Engineer: The target is a CheW-like domain-containing protein from Sulfoacidibacillus, and the site lies mostly on its strands and nearby loops.

Target sequence: MKVVIYRVGQNQYATPVESIQSIERMLPIRPVPGAAAHVLGVANLRGSVIAVSDLRKVLNVEEQAFTPESRLLISNGNGYVVDEALDIADCADDAWEHVGEQKVWQRGDQLIVWEDLQA

Starting nanobody: QVQLVESGGGLVQPGGSLRLSCAASGFAIEFDYMTWVRQAPGKGPEWIATIDVDGDAEYADSTKGRFTISRDNAKNTLYLQMTSLKPEDTALYYCARSLGYSESFPLFVYRGPGTQVTVSS

Computed backbone of the complex, before any changes:
């Protein structure tokens, strides 16, 4: 299957291409009072209001300032901030090992963690 | 099956113009990011232009003002209008279905085989 490979903090993650509607540059985000801690707010994506979540907070990774490499992964009408979009790669279905409750793929020297982007 | 087929390349003199076409099948280009990329001999791929689902386009600095990306959704065809061509524009040009923007490397889901553009006296 094809997966998008992206970086959050020092770690690499993979999500099926079928789950990703687009990869956008950072949009202006308006904070929403009372939203969950990982929700940065809402943004306007081509006329649609989307909720934007910070994957660094969702994955318990140290928060960093946005950079020119920062991206929004759009999935199921929601945006997820990542620190960099790295690659689209083919991954064999049997390449994934279960380590506790995580699925991981050893890609050369890199360990890639499976991530379902769930709202 | 998803297929992208480029055409319109060829030999052209410096200062000349070409219009490249990319015929798409197996998906509707109006719902995706579509991208032109070029690769010169011995070099890595270079992003040229991307058109988003709303028809808004972005261009690399090297070709901004000389190249225009466009599409015809009814024909399911992507275009690159090139003008003021220079010898450094010589490359294999290919179109790609992409997920969005990447300034360092285009994120391709599928790409075509390319069409050669040669700018020479």
């Amino acid at each position: 299957m094809k997966v998008v490979i992206y970086r959050v903090g020092q770690n690499q993650y993979a999500t099926p291409v079928e789950s990703i509607q687009s990869i956008e540059r950072m949009l202006p985000i308006r904070p929403v009072p009372g939203a969950a801690a990982h929700v940065l707010g809402v943004a306007n994506l081509r006329g649609s209001v989307i909720a934007v979540s910070d994957l660094r907070k969702v994955l318990n990774v140290e928060e960093q300032a946005f950079t020119p490499e920062s991206r929004l992964l759009i999935s199921n009408g929601n945006g997820y901030v990542v620190d960099e979009a790295l690659d689209i790669a083919d991954c064999a279905d049997d390449a994934w090992e279960h380590v506790g409750e995580q699925k991981v793929w050893q890609r050369g020297d890199q360990l890639i963690v499976w991530e379902d982007l769930q709202a | 099956q998803v297929q992208l087929v480029e055409s319109g390349g060829g030999l052209v003199q410096p200062g000349g113009s070409l219009r490249l076409s990319c015929a798409a099948s197996g998906f509707a280009i109006e719902f995706d990011y579509m991208t032109w990329v070029r690769q010169a001999p011995g070099k890595g791929p270079e992003w040229i232009a991307t058109i988003d689902v709303d028809g808004d386009a972005e261009y690399a600095d090297s070709t901004k003002g000389r190249f225009t990306i466009s599409r015809d959704n009814a024909k399911n065809t992507l275009y690159l209008q090139m003008t003021s061509l220079k010898p450094e524009d010589t490359a294999l040009y290919y179109c790609a279905r992409s997920l969005g923007y990447s300034e360092s490397f285009p994120l391709f889901v599928y790409r075509g085989p390319g069409t050669q553009v040669t700018v020479s006296s």

Analyst: All structures and binding effects here are computed estimates that await experimental confirmation. Numbering runs sequentially along each chain, without an antibody scheme.

Engineer: Binder Leu99, in CDR3, rests against target Ile20, Ile23 and Ile88 and shares a backbone hydrogen bond with Ile23. Does Leu99Val bind less well than the start?

Analyst: Yes, it is predicted to bind less well. Its placement is uncertain, but valine may be too short to reach those isoleucines as leucine does.

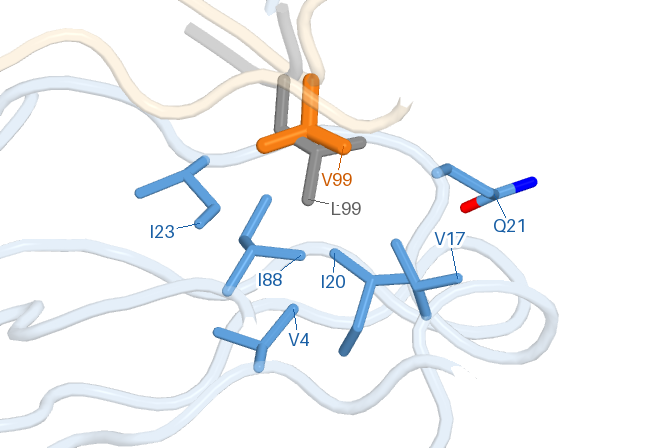
Leu99Val near target Ile20, Ile23 and Ile88, with the old side chain gray, the new one orange and target residues blue. The close-ups each come from a single predicted structure, whose polar contacts are dashed; the discussion ignores those that don't recur across predictions.

Engineer: CDR3's Ser102 grazes target Arg71. How does Ser102Phe affect affinity?

Analyst: There is no discernible predicted effect, so the start stays. The ring finds no lasting partner, and binder Leu99 and Leu107 lose target Ile20 and Ile23, respectively.

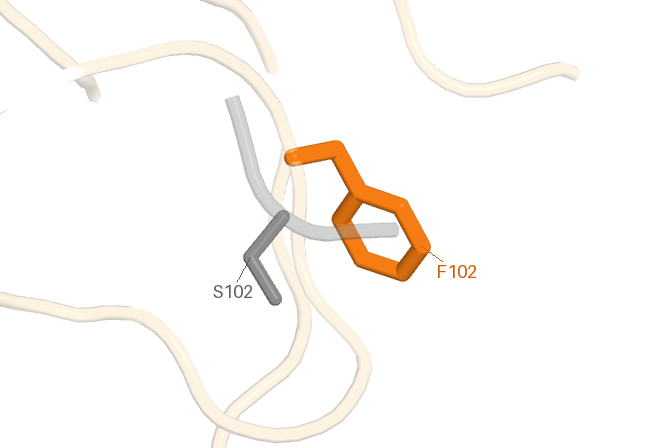
Ser102Phe, with the old binder laid onto the new pose and no target residue close enough to draw.

Engineer: Asp32 in CDR1 has no stable target contact, and Phe108 in CDR3 brushes target Ile88. Can Asp32Tyr with Phe108Val out-bind the start?

Analyst: Yes, by a large predicted margin, and this design becomes the current lead. The new residues engage no more than the old, and binder Leu107 loses target Asp87. The contacts don't explain the gain, and neither mutation can be credited alone.

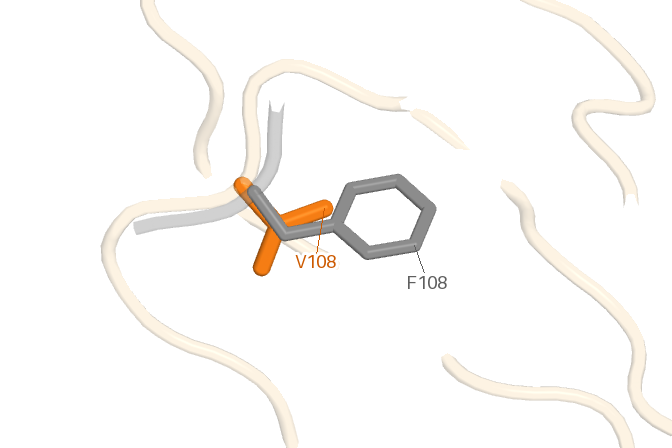
Phe108Val, with no target residue close enough to draw.

Engineer: In this lead's CDR3, Glu103 has no steady partner and Leu107 lies against target Ile23. Would dropping Glu103Tyr with Leu107Val mean missing a better binder?

Analyst: No, drop it; predicted binding declines sharply. No reliable pose emerges, so the cause is unclear.

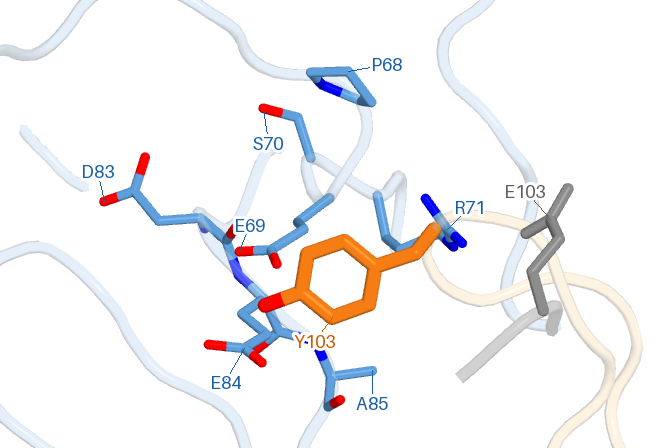
Glu103Tyr, laid onto the earlier design's pose, near target Arg71, Glu84 and Ala85.

Engineer: Binder Ser102 now lacks a steady contact, while Leu107 meets target Ile23. Is Ser102Gly with Leu107Tyr a gain-of-binding design?

Analyst: Yes, it gains predicted binding and becomes the current lead. Tyr107 keeps target Ile23, adds Ala85 and hydrogen-bonds to Arg71, though binder Leu99 loses target Ile88. A ring tipped with a hydroxyl plausibly suits this partly nonpolar, partly charged patch, but glycine may contribute too.

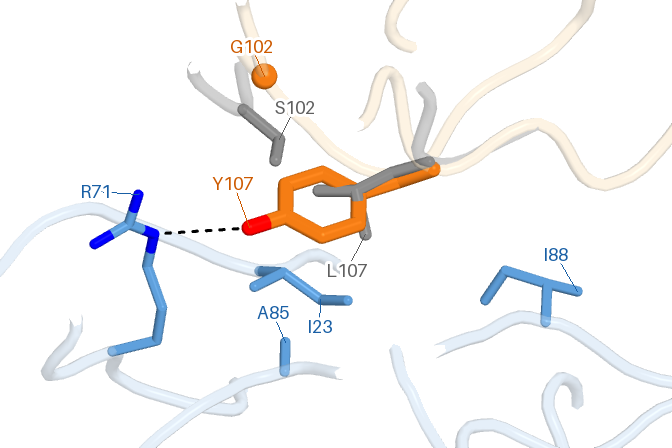
Leu107Tyr and Ser102Gly with target Ile23, Arg71, Ala85 and Ile88.

Engineer: CDR2's Glu58 forms a salt bridge with target Arg25, and binder Leu99 now sits against target Ser22 and Ile23. Would Glu58Trp with Leu99Val outcompete the current lead?

Analyst: No, it is expected to lose heavily. Trp58 finds no stable partner, and Val99 keeps target Ile23 but loses Ser22. Removing both a charge pair and some packing probably hurts.

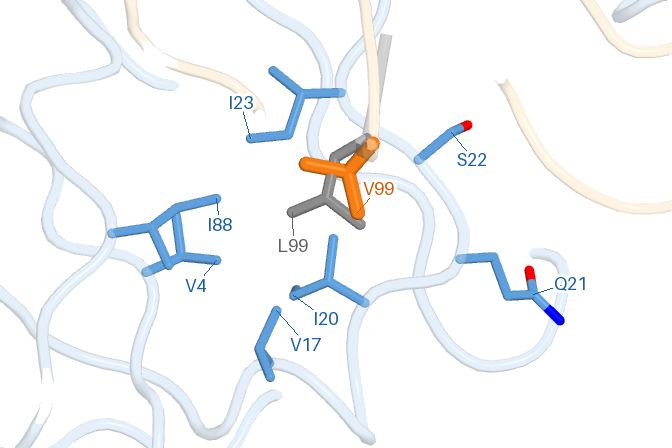
Leu99Val among target Ile20, Ser22, Ile23 and Ile88.

Engineer: Glu58Trp also comes paired with Tyr107Ser, replacing the bridge to target Arg25 and the ring that meets Ile23, Ala85 and Arg71. Does this bind less well than the current lead?

Analyst: Yes, far less well in the predictions. All those contacts go, and Ser107 only skims target Ile88. A new salt bridge from binder Arg97 to target Glu18 apparently cannot compensate.

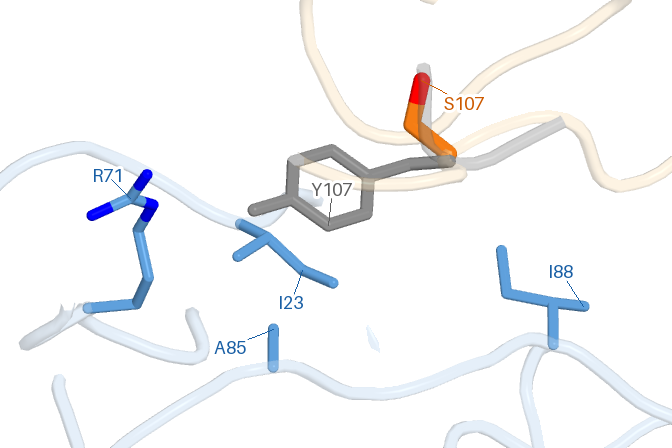
Tyr107Ser with target Ile23, Arg71, Ala85 and Ile88.

Engineer: CDR2's Val53 leans on target Arg46. CDR3's Val109 touches target Val17, in a helix, and makes a backbone hydrogen bond to Lys2. Evaluate Val53Trp with Val109Met.

Analyst: Computed affinity decreases greatly. Both larger residues keep their packing partners, but the Lys2 bond disappears, as does binder Tyr107's bond to target Arg71. The added bulk may shift how the binder sits.

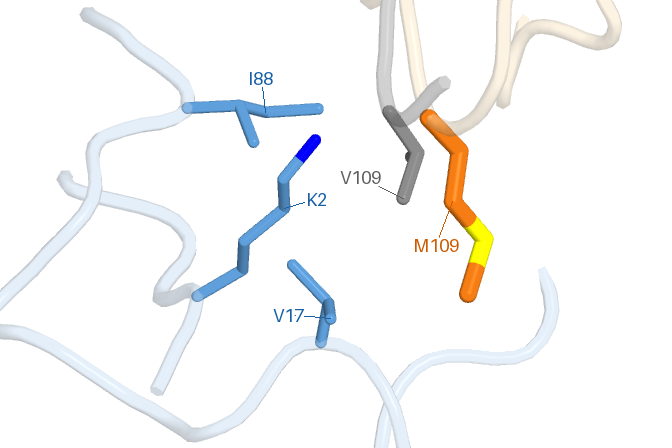
Val109Met beside target Lys2, Val17 and Ile88.

Engineer: Binder Tyr107 engages target Ile23, Ala85 and Arg71, while Val108 grazes target Ile88. Can Tyr107Leu with Val108Phe, restoring both starting residues, out-bind the current lead?

Analyst: No, it is predicted to fall far short. Both residues merely brush target Ile88. Losing tyrosine's contacts is a likely cause, although the change at 108 may also matter.

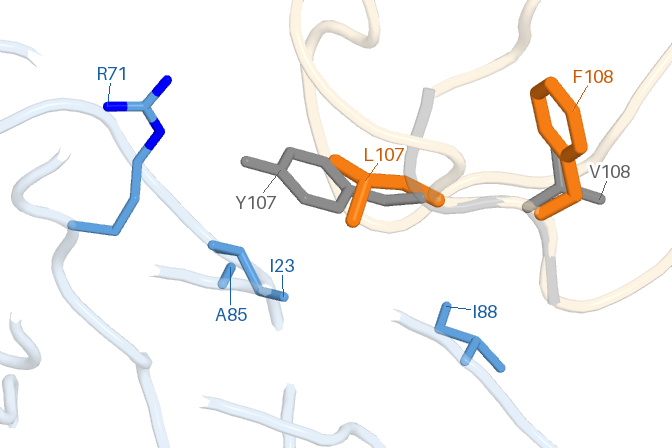
Tyr107Leu and Val108Phe near target Ile23, Arg71, Ala85 and Ile88.

Engineer: CDR3's Ser104 makes no lasting target contact. Would leaving out Ser104Pro mean missing a better binder?

Analyst: Yes, keep it; it is predicted to bind better and becomes the current lead. Proline only grazes target Arg71 and Ala85, but binder Leu99 regains target Ile88, binder Glu103 makes a backbone hydrogen bond to target Arg71, and binder Phe105 reaches target Ala85. Proline's restricted backbone may hold the loop in a shape that fits.

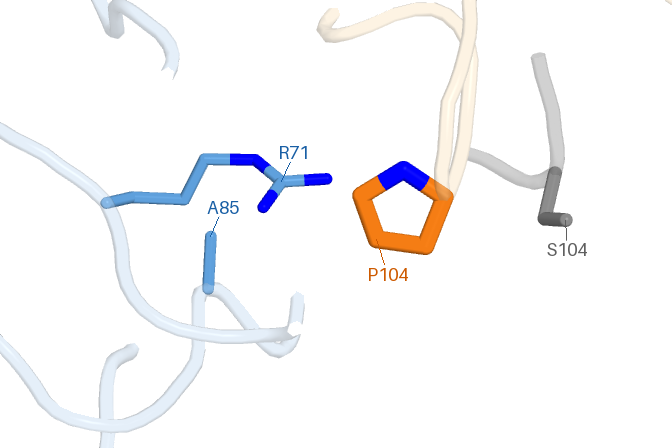
Ser104Pro beside target Arg71 and Ala85.

Engineer: Binder Glu58 pairs with target Arg25, and binder Glu103 has that bond to Arg71. Should Glu58Phe with Glu103Trp count as a gain of binding?

Analyst: No, it loses predicted binding. Phe58 has no steady partner, and Trp103 just skims target Arg25. Removing two negative charges plausibly suits this arginine-bearing surface poorly.

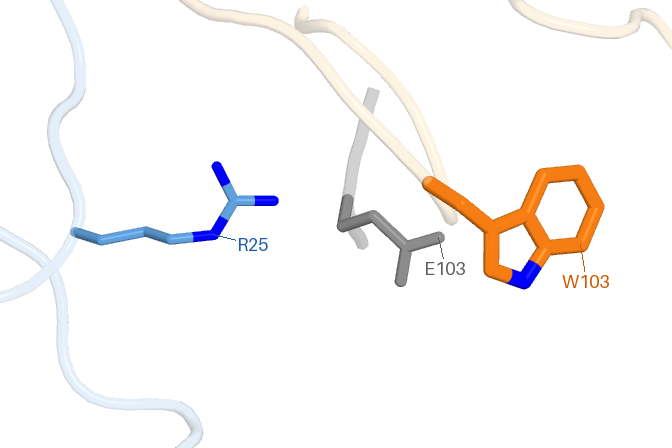
Glu103Trp near target Arg25.

Engineer: Binder Leu99 contacts target Ser22, Ile23 and Ile88, and its neighbor Gly100 brushes Ile23. Would Leu99Val with Gly100Asn outcompete the current lead?

Analyst: No, it is expected to lose by a wide margin. Val99 keeps the backbone bond but misses target Ile88, and Asn100 adds no contact. Binder Glu58 and Tyr101 both lose target Arg25, suggesting the disturbance spreads.

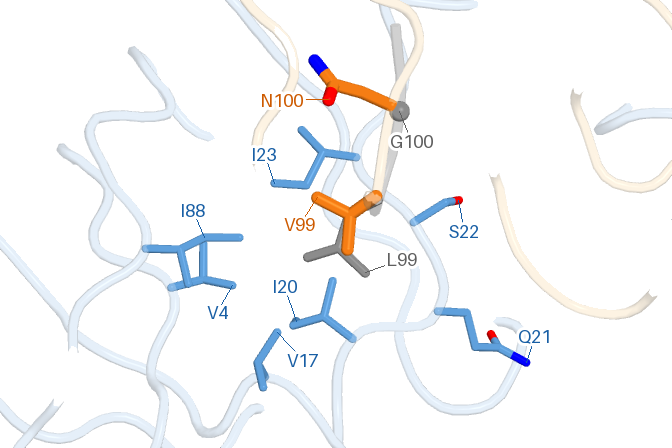
Leu99Val and Gly100Asn with target Ser22, Ile23 and Ile88.

Engineer: Tyr107Asn with Val108Leu changes the ring at target Ile23, Ala85 and Arg71 and the light touch on Ile88. Does it bind less well than the current lead?

Analyst: Yes, modelled binding is much weaker. Both new residues only graze target Ile88. Asparagine can hydrogen-bond, but probably lacks the reach and flat surface needed here.

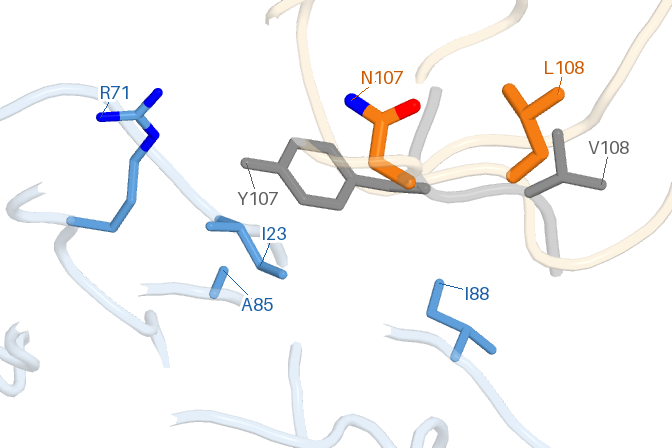
Tyr107Asn and Val108Leu near target Ile23, Arg71, Ala85 and Ile88.

Engineer: Tyr107Gly alone removes the side chain making those same three contacts. What is its effect on affinity?

Analyst: Predicted affinity decreases steeply. Gly107 has only a faint contact with target Ile88. This single mutation is the clearest evidence that tyrosine matters, though glycine may also loosen the loop.

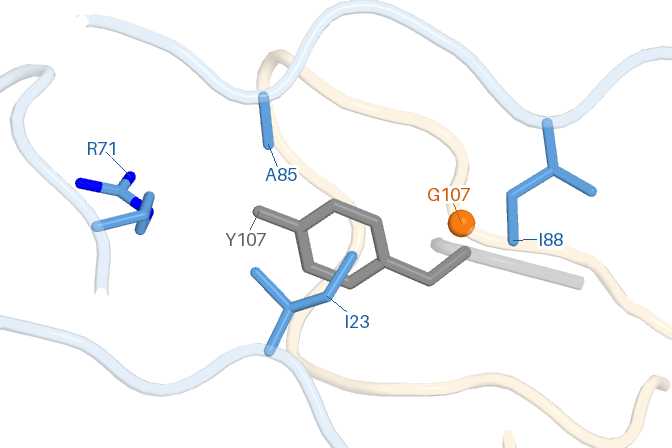
Tyr107Gly with target Ile23, Arg71, Ala85 and Ile88.

Engineer: CDR1's Tyr33 lies against target Ser22 and Glu24 and hydrogen-bonds to Glu24 and Arg46. Binder Gly100 skims target Ile23. Can Tyr33Arg with Gly100His out-bind the current lead?

Analyst: No, its computed binding falls far short. Arg33 forms a salt bridge with target Glu24, and His100 settles against target Ile23 and Glu24. However, Arg33 also sits near target Arg46, and repulsion between them may outweigh those gains.

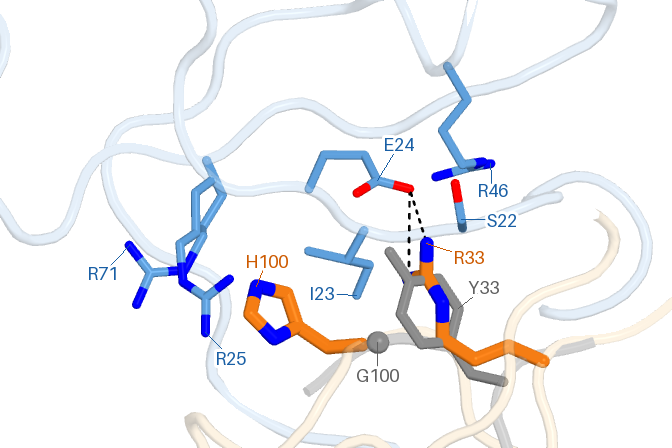
Tyr33Arg and Gly100His among target Ser22, Ile23, Glu24 and Arg46.

Engineer: CDR3's Phe105 covers target Ala85, Leu86 and Asp87, and binder Gly100 still grazes target Ile23. Would dropping Gly100Asn with Phe105Arg mean missing a better binder?

Analyst: No, drop it; predicted binding declines. Arg105 hydrogen-bonds to the backbone of target Leu86, probably a poor exchange for the ring's broad packing, though Asn100 may share the blame.

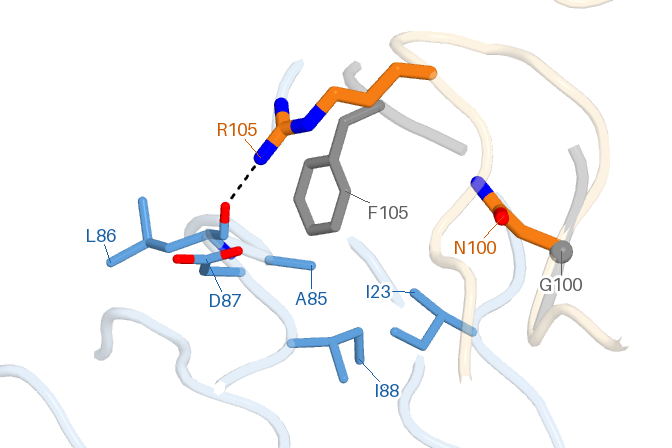
Phe105Arg and Gly100Asn with target Ile23, Ala85, Leu86 and Asp87.

Engineer: Which design is best overall?

Analyst: The one carrying Asp32Tyr, Ser102Gly, Ser104Pro, Leu107Tyr and Phe108Val. It is predicted to bind far better than the start, with a confidently modelled interface.

Its sequence: QVQLVESGGGLVQPGGSLRLSCAASGFAIEFYYMTWVRQAPGKGPEWIATIDVDGDAEYADSTKGRFTISRDNAKNTLYLQMTSLKPEDTALYYCARSLGYGEPFPYVVYRGPGTQVTVSS

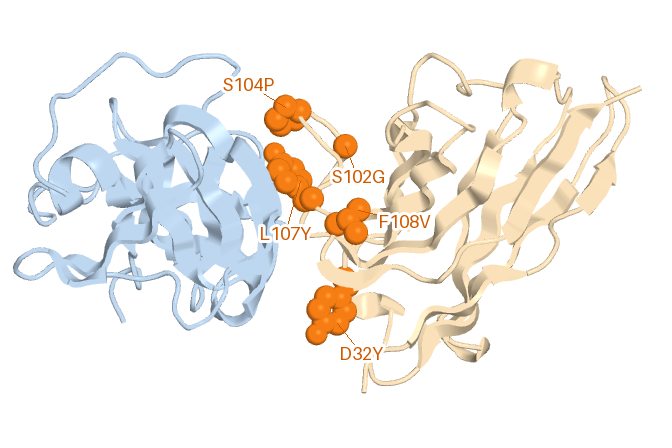
The final complex, target pale blue and binder pale orange, with side chains that differ from the start as orange spheres.

Engineer: What does this target want from a binder?

Analyst: The predictions favor CDR3 packing across the target's strands: leucine at 99 against Ser22, Ile23 and Ile88, phenylalanine at 105 over Ala85 to Asp87, and tyrosine at 107 spanning Ile23, Ala85 and Arg71. Proline at 104 seems to support that arrangement. Alongside it, they favor binder Tyr33 bonding to target Glu24 and Arg46, and binder Glu58 pairing with target Arg25.

They disfavor valine at 99 and smaller side chains at 107. Aromatics at 58, arginine at 33 or 105, and extra bulk at 53 and 109 also look best avoided, although that evidence comes only from paired mutations.